A phenylalanine stands out on one helix of the target, a bacterial ArsR family transcriptional regulator, its aromatic ring set among serines and histidines. The binder is a helical minibinder of 68 residues.

Target sequence: MELLTAAEILAAIGHETRLAIFRLLVETGPDGLYASAIGERLGIAPATLSFHLSHLSRVGLIDGQRESRFIRYAANFSTMDGLLAFLTSNCCQGKSCLPSRDGTDQGSERCCQAHKES

Starting binder sequence: GPPESFNKEQLEEALKELPKDVRENMIDAFESTGAPSMSQKELKDILKESPDDFSEKELKELRRFFGL

Predicted structure:
């Protein structure tokens, strides 16, 4: 992932309303929601919602699938995973800084201390 | 006084000096309404909701052009 691409994704979700839309779609899962359902749940006027959905779609955080005259939106988890990997890659010369998710201590070792053993 | 609503041509003229991303997002918002025009209220709501998507200079010019 390029530095400019990561900056654009961060700027997109650095907006409270766009972050709320993205979080709702993450929680909904791969089936997604129609724009009308997003607007109803979050209390967002249609024109304003469309402005935000276009922004999120342009940076690749969501995908719209046309179904007849409606568009169903879903979160793009690959984009978010790519961003997280970019942000934590090459920490301390190639170490991961992300904590382990299953209780193993693989990536939760203190950053920049990863090779105290010789 | 400024118009109460704006057609696509008026909107494109006002947006022509904005960054491409912002311009395209606004045109998409207009087209999503299915209406031949966008109201002053709809434009005001977008600008109020998304101030960080616009520079201070851009906001000043958009407010002046649209009478907001």
């Amino acid at each position: 992932m390029e530095l400019l691409t990561a900056a654009e994704i961060l700027a997109a979700i650095g907006h409270e309303t766009r972050l709320a839309i993205f979080r709702l779609l993450v929680e909904t899962g791969p089936d997604g929601l129609y724009a009308s359902a997003i607007g109803e749940r979050l209390g967002i006027a249609p024109a304003t919602l469309s402005f935000h959905l276009s922004h999120l779609s342009r940076v690749g955080l969501i995908d719209g699938q046309r179904e007849s005259r409606f568009i169903r939106y879903a979160a793009n988890f690959s984009t978010m995973d790519g961003l997280l990997a970019f942000l934590t890659s090459n920490c301390c010369q190639g170490k991961s800084c992300l904590p382990s998710r299953d209780g193993t201590d693989q990536g939760s070792e203190r950053c920049c201390q990863a090779h105290k053993e010789s | 006084g400024p118009p109460e609503s704006f057609n696509k041509e008026q909107l494109e003229e006002a947006l022509k000096e904005l960054p491409k991303d912002v311009r395209e997002n606004m045109i998409d918002a207009f087209e999503s309404t299915g209406a031949p025009s966008m109201s002053q209220k709809e434009l005001k709501d977008i600008l109020k909701e998304s101030p960080d998507d616009f520079s201070e200079k851009e906001l000043k010019e958009l407010r002046r052009f649209f009478g907001l």

All structures and changes in binding described here are computed, and none is measured at the bench. Each design adds binder mutations to the parent sequence, meaning the best design up to that point.

## Design 1: N25G+S32I

With N25G+S32I in place, predicted binding is about the same as for the parent sequence. Both mutations lie in binder helix 2, where one removes an amide side chain and the other replaces a hydroxyl with a branched hydrocarbon. Neither parent nor variant has a reliable placement on the target, so there are no contacts to compare. The parent stays.

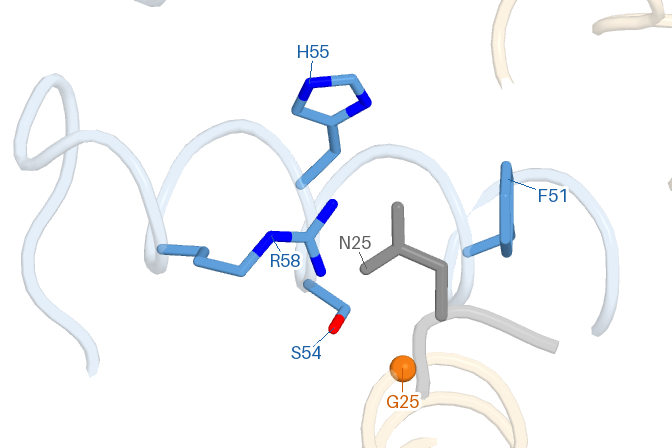
N25G is shown with the old side chain in gray, the new residue in orange, and target Phe51, Ser54, His55 and Arg58 in blue. These views use one predicted model apiece and draw its polar contacts as dashes; the text goes by what most predictions agree on, which may be fewer bonds.

## Design 2: D28N+E42N

All told, the D28N+E42N variant is predicted to bind the target no differently. Replacing acidic residues in binder helices 2 and 3 with neutral amides leaves the binding geometry unresolved. Neither mutation is kept.

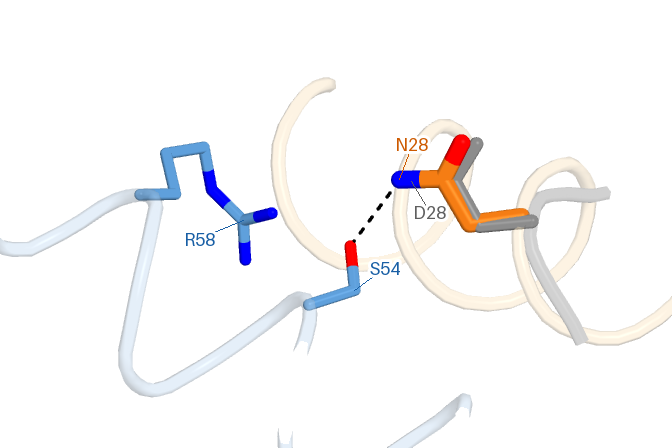
D28N is shown with target Ser54 and Arg58.

## Design 3: D21R+M26F

Carrying D21R+M26F, the binder forms a modelled interaction far stronger than that of the parent sequence. A well-defined complex now appears. In binder helix 2, Phe26 rests against target Phe51, while Arg21 only grazes target Arg58.

Contact between aromatic rings could anchor the helix, and the charge reversal at position 21 may also matter; this design cannot separate the two. Both mutations are carried forward.

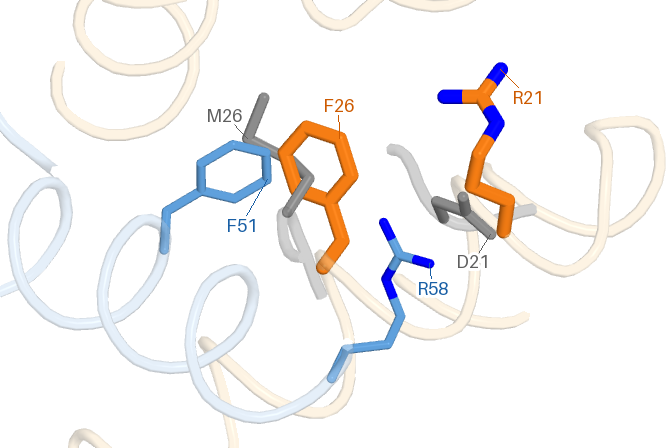
M26F and D21R are shown with target Phe51 and Arg58.

## Design 4: I46F

With I46F in place, computed binding is far weaker than for the parent sequence. Ile46, in binder helix 3, fits against target Ala47 and Phe51, whereas the Phe46 variant has no dependable placement. The larger, rigid ring probably overfills a space suited to a branched aliphatic side chain. Ile46 stays.

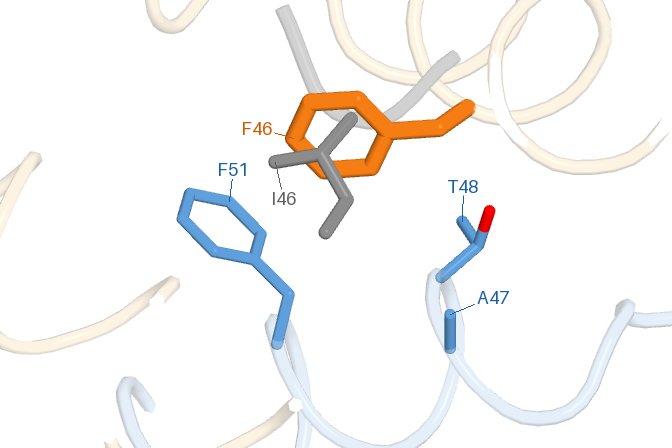
I46F is shown with target Ala47, Thr48 and Phe51.

## Design 5: E12K+N25Q

Overall, the E12K+N25Q variant is expected to bind about as well as the parent sequence. Position 12, in binder helix 1, makes no consistent target contact with either charge. In helix 2, Asn25 lies against target Phe51 and Arg58 and hydrogen-bonds to the arginine. Gln25 keeps only the Phe51 contact, but binder Glu24 gains a salt bridge to target Arg58, which may compensate. Neither mutation is kept.

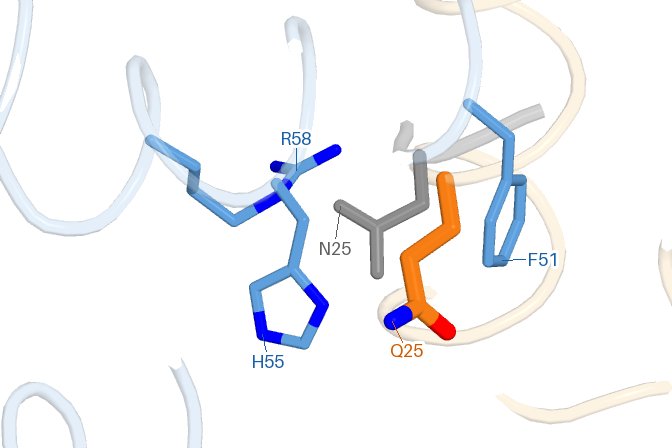
N25Q is shown with target Phe51, His55 and Arg58.

## Design 6: N25S

Carrying N25S, the binder has a weaker predicted interaction than the parent sequence. Binder Ser25 still meets target Phe51 and hydrogen-bonds to target Arg58, but it loses the asparagine's packing against that arginine. This suggests that the position benefits from some bulk as well as a polar group. Asn25 stays.

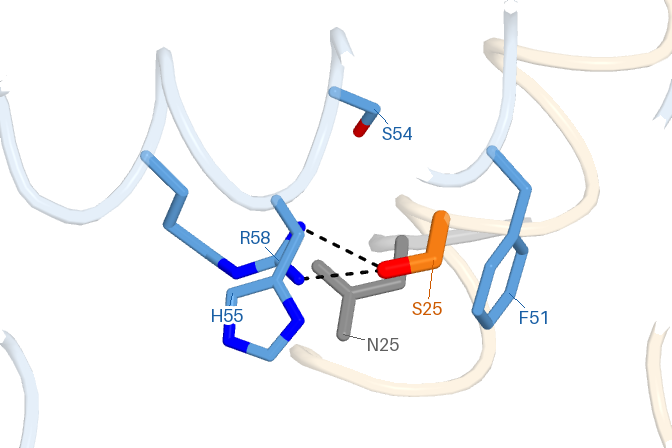
N25S is shown with target Phe51, Ser54, His55 and Arg58.

## Design 7: S50N

With S50N in place, modelled binding is far weaker than for the parent sequence. Binder Ser50 sits in the loop after helix 3, in light contact with target His15, Arg18, Phe51 and His52. With asparagine there, the complex is no longer well defined. Although its contacts are faint, the serine may occupy a confined space with little room for an amide. It is retained.

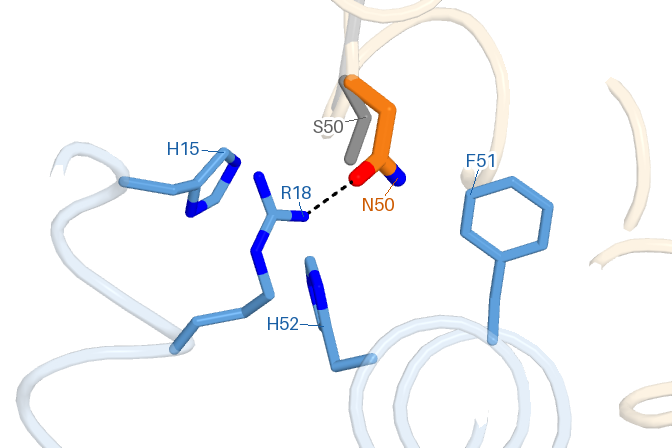
S50N is shown with target His15, Arg18, Phe51 and His52.

## Design 8: A29W

All told, the A29W variant is predicted to bind far more weakly. Ala29, in binder helix 2, nestles against target Ser50 and Phe51 and has a backbone hydrogen bond with target Ser54. The tryptophan variant finds no reliable position, probably because an indole cannot fit where the helices approach so closely. Ala29 stays.

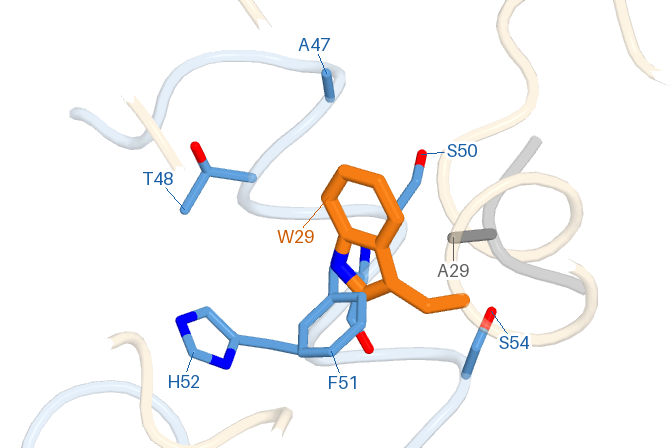
A29W is laid onto the parent's pose, with target Ala47, Ser50, Phe51 and Ser54 among the residues drawn.

## Design 9: A29L+S50W

Carrying A29L+S50W, the binder forms a computed interaction far weaker than that of the parent sequence. Both mutations enlarge small binder residues next to target Phe51, one in helix 2 and one in the loop, and the placement becomes uncertain. Crowding at either position or both could be responsible. Neither mutation is kept.

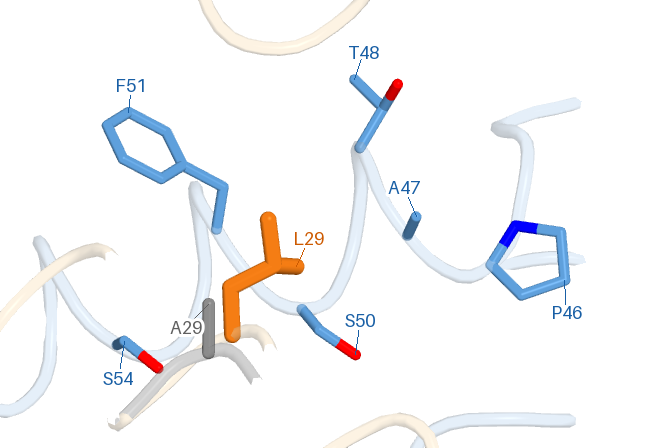
A29L is laid onto the parent's pose, with target Pro46, Ala47, Ser50, Phe51 and Ser54 among the residues drawn.

## Design 10: S50Y+D53E

With S50Y+D53E in place, predicted binding falls far below that of the parent sequence. In the parent's loop, Asp53 forms a salt bridge with target Arg18. Glutamate keeps the charge on a longer side chain, while tyrosine adds a ring at binder position 50. The variant has no settled geometry. Crowding by the ring would agree with S50N, but a cost from D53E cannot be excluded. The parent stays.

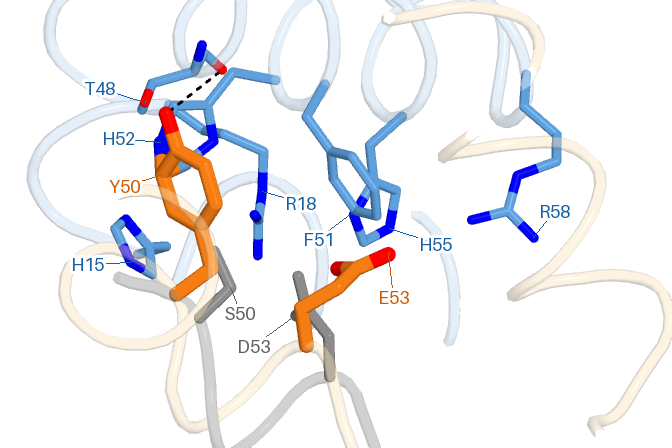
S50Y and D53E are shown with target residues including His15, Arg18, Phe51, His52 and His55.

## Design 11: D45S+E49A

Taken as a whole, the D45S+E49A variant is expected to bind more weakly. Position 45, in binder helix 3, merely brushes target Thr48 before and after. Binder Glu49 does much more, lying against target His15, Thr48 and His52 and hydrogen-bonding to Thr17 and His52. Ala49 retains only a backbone hydrogen bond with target His15. Losing the glutamate's reach and carboxylate is the likelier cause, though it is not tested alone. Both mutations are dropped.

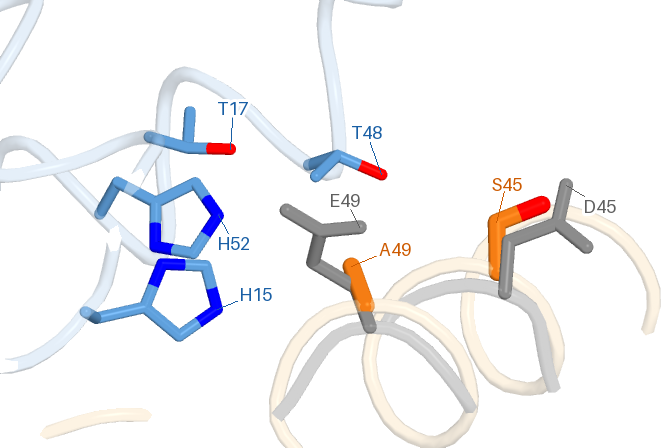
E49A and D45S are shown with target His15, Thr17, Thr48 and His52.

## Design 12: D28Y+S50F

Carrying D28Y+S50F, the binder has a far weaker modelled interaction than the parent sequence. In binder helix 2, Asp28 only skims target Ser54, whereas Tyr28 lies against target Ser54 and Tyr73 and hydrogen-bonds to the latter. Binder Phe50 presses on target Thr48, Phe51 and His52. Binder Asn25 and Asp53 also gain hydrogen bonds to target Ser54 and His55, respectively.

However, binder Ala29 loses its backbone hydrogen bond with target Ser54, and binder Glu49 loses its backbone hydrogen bond and packing with target His15. The new rings may make their contacts by pushing the binder out of a closer fit. The parent stays.

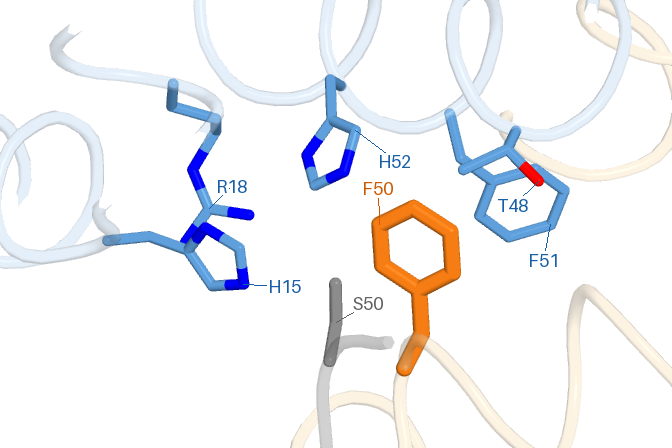
S50F is shown with target His15, Arg18, Thr48, Phe51 and His52.

## Design 13: F26L

With F26L in place, computed binding is far weaker than for the parent sequence. Leucine still meets target Phe51, but binder Glu49 loses its packing with target His15 and His52. New salt bridges from binder Glu24 and Asp28 to target Arg58 do not make up the difference. This single mutation suggests that position 26 needs the size or flat face of the ring, beyond hydrophobicity alone. Phe26 stays.

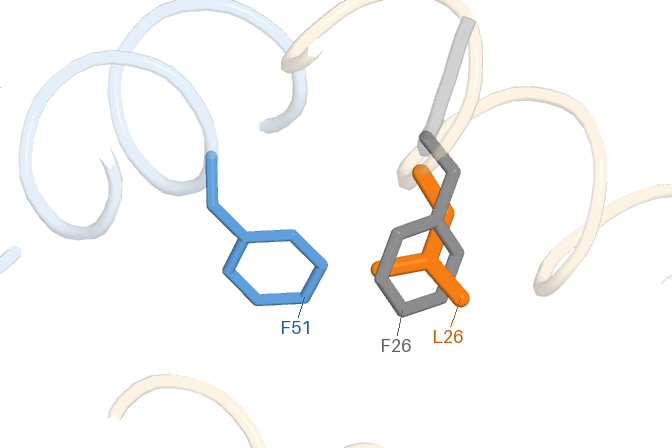
F26L is shown with target Phe51.

## Design 14: T33L

All told, the T33L variant is predicted to bind more strongly. Thr33, in binder helix 2, scarcely reaches target Ser50, while Leu33 settles against target Pro46 and Ala47. A longer hydrocarbon side chain plausibly covers this nonpolar patch better. Binder Glu24 and Asp28 also gain salt bridges to target Arg58, and Glu24 adds a backbone hydrogen bond with it. T33L joins the parent sequence.

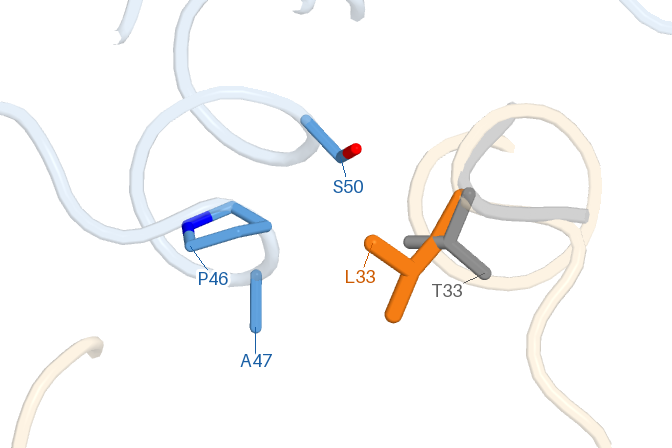
T33L is shown with target Pro46, Ala47 and Ser50.

## Design 15: S32I+D53F

Carrying S32I+D53F, the binder forms a stronger predicted interaction than the parent sequence. Binder Ser32 makes only glancing contacts, whereas Ile32 fits against target Ser50, Leu53, Ser54 and Ile71. In the binder loop, Phe53 trades the aspartate's salt bridge with target Arg18 for packing against target Phe51 and His55. Hydrogen bonding with target Ser54 shifts from binder Ala29 to Asn25.

Both mutations probably bury more nonpolar surface, but their shares are unknown. S32I also appears in design 1 without a gain, perhaps because that binder has no defined interface to extend. Both mutations are carried forward.

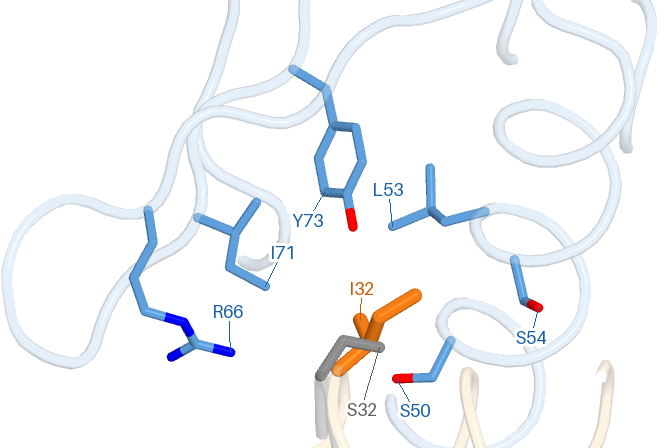
S32I is shown with target Ser50, Leu53, Ser54, Arg66, Ile71 and Tyr73.

## Design 16: F53M

With F53M in place, modelled binding is weaker than for the parent sequence. Methionine keeps contact with target Phe51 and His55 and also reaches Arg18. However, binder Asn25 loses its hydrogen bond to the backbone of target Phe51 and its packing with target Ser54. A rigid ring may support this region better than a flexible chain. Phe53 stays.

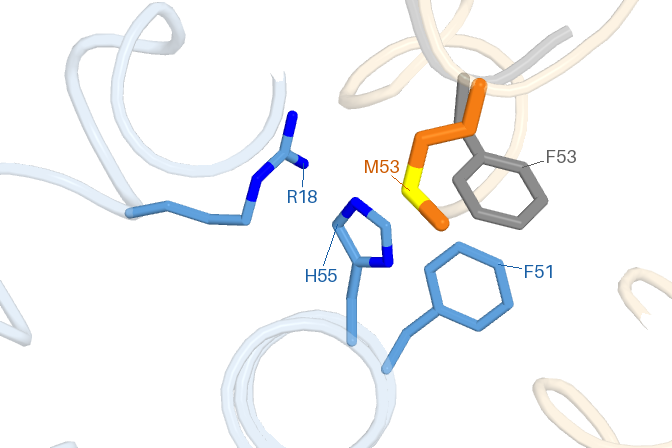
F53M is shown with target Arg18, Phe51 and His55.

## Design 17: A29N

Overall, the A29N variant is expected to bind far more weakly. A larger, polar side chain replaces the methyl group lying against target Ser50 and Phe51, and the binder can no longer be placed reliably. As with tryptophan and leucine here, lack of room is a plausible explanation. Ala29 stays.

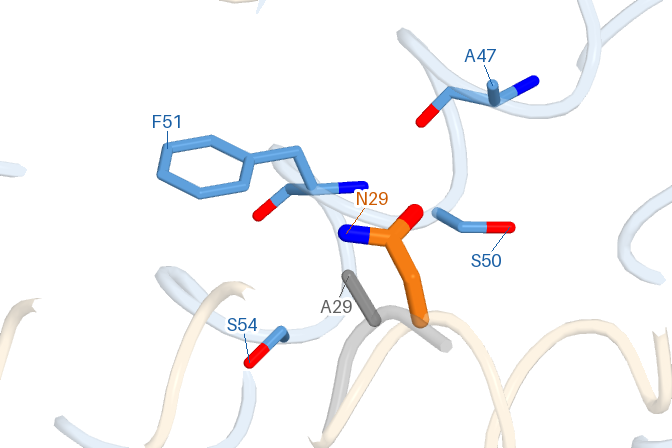
A29N is laid onto the parent's pose, with target Ala47, Ser50, Phe51 and Ser54.

## Design 18: N25G+L33N

Carrying N25G+L33N, the binder forms a computed interaction far weaker than that of the parent sequence. In this parent, Asn25 hydrogen-bonds to target Ser54 and the backbone of Phe51 and His55, and lies against those residues and Arg58. Glycine leaves only faint contacts. Binder Asn33 keeps a backbone hydrogen bond with target Ser50 but gives up the packing with Pro46 and Ala47, and binder Glu24 loses its packing with target Arg58. Both mutations probably contribute, and neither is kept.

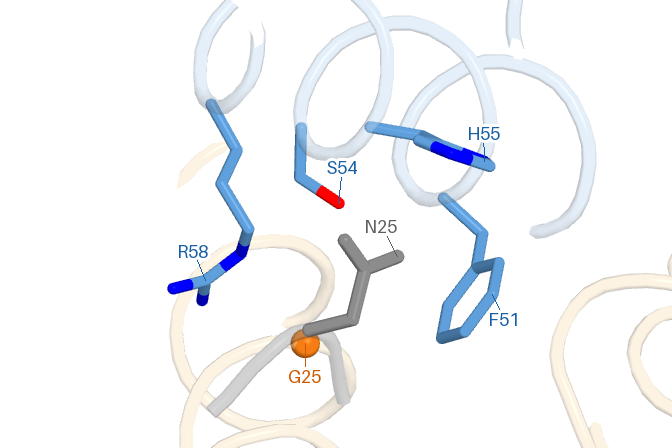
N25G is shown with target Phe51, Ser54, His55 and Arg58.

## What the predictions favor

The best overall is design 15, which carries D21R+M26F+S32I+T33L+D53F. It has a confidently modelled interface and is predicted to bind far more strongly than the starting binder.

Final binder sequence: GPPESFNKEQLEEALKELPKRVRENFIDAFEILGAPSMSQKELKDILKESPDFFSEKELKELRRFFGL

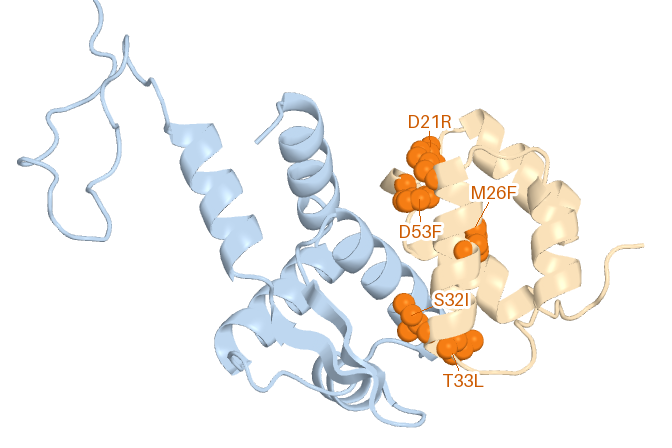
The whole final complex is shown with the target in pale blue, the binder in pale orange, and side chains that differ from the start as orange spheres.

The predictions favor a binder that surrounds target Phe51 with side chains of well-matched size. Phenylalanine does better than leucine at binder position 26 and better than methionine at 53, while isoleucine does better than phenylalanine at 46. Aliphatic residues extend this core, with binder Leu33 against target Pro46 and Ala47, and binder Ile32, never tested alone, against target Leu53 and Ile71.

Around the core, the models favor an amide at binder position 25, beside target Ser54 and His55, and probably glutamate at 49, near target His15 and Thr48. Binder Glu24 and Asp28 pair with target Arg58, and binder Asp52 with target Arg18, although the individual value of these salt bridges is untested.

The predictions argue against trimming binder positions 25, 26 and 49, and against enlarging binder Ala29 or Ser50. Both small residues sit beside target Phe51, and every design with a larger side chain at either position is predicted to bind far more weakly, even when it adds new contacts.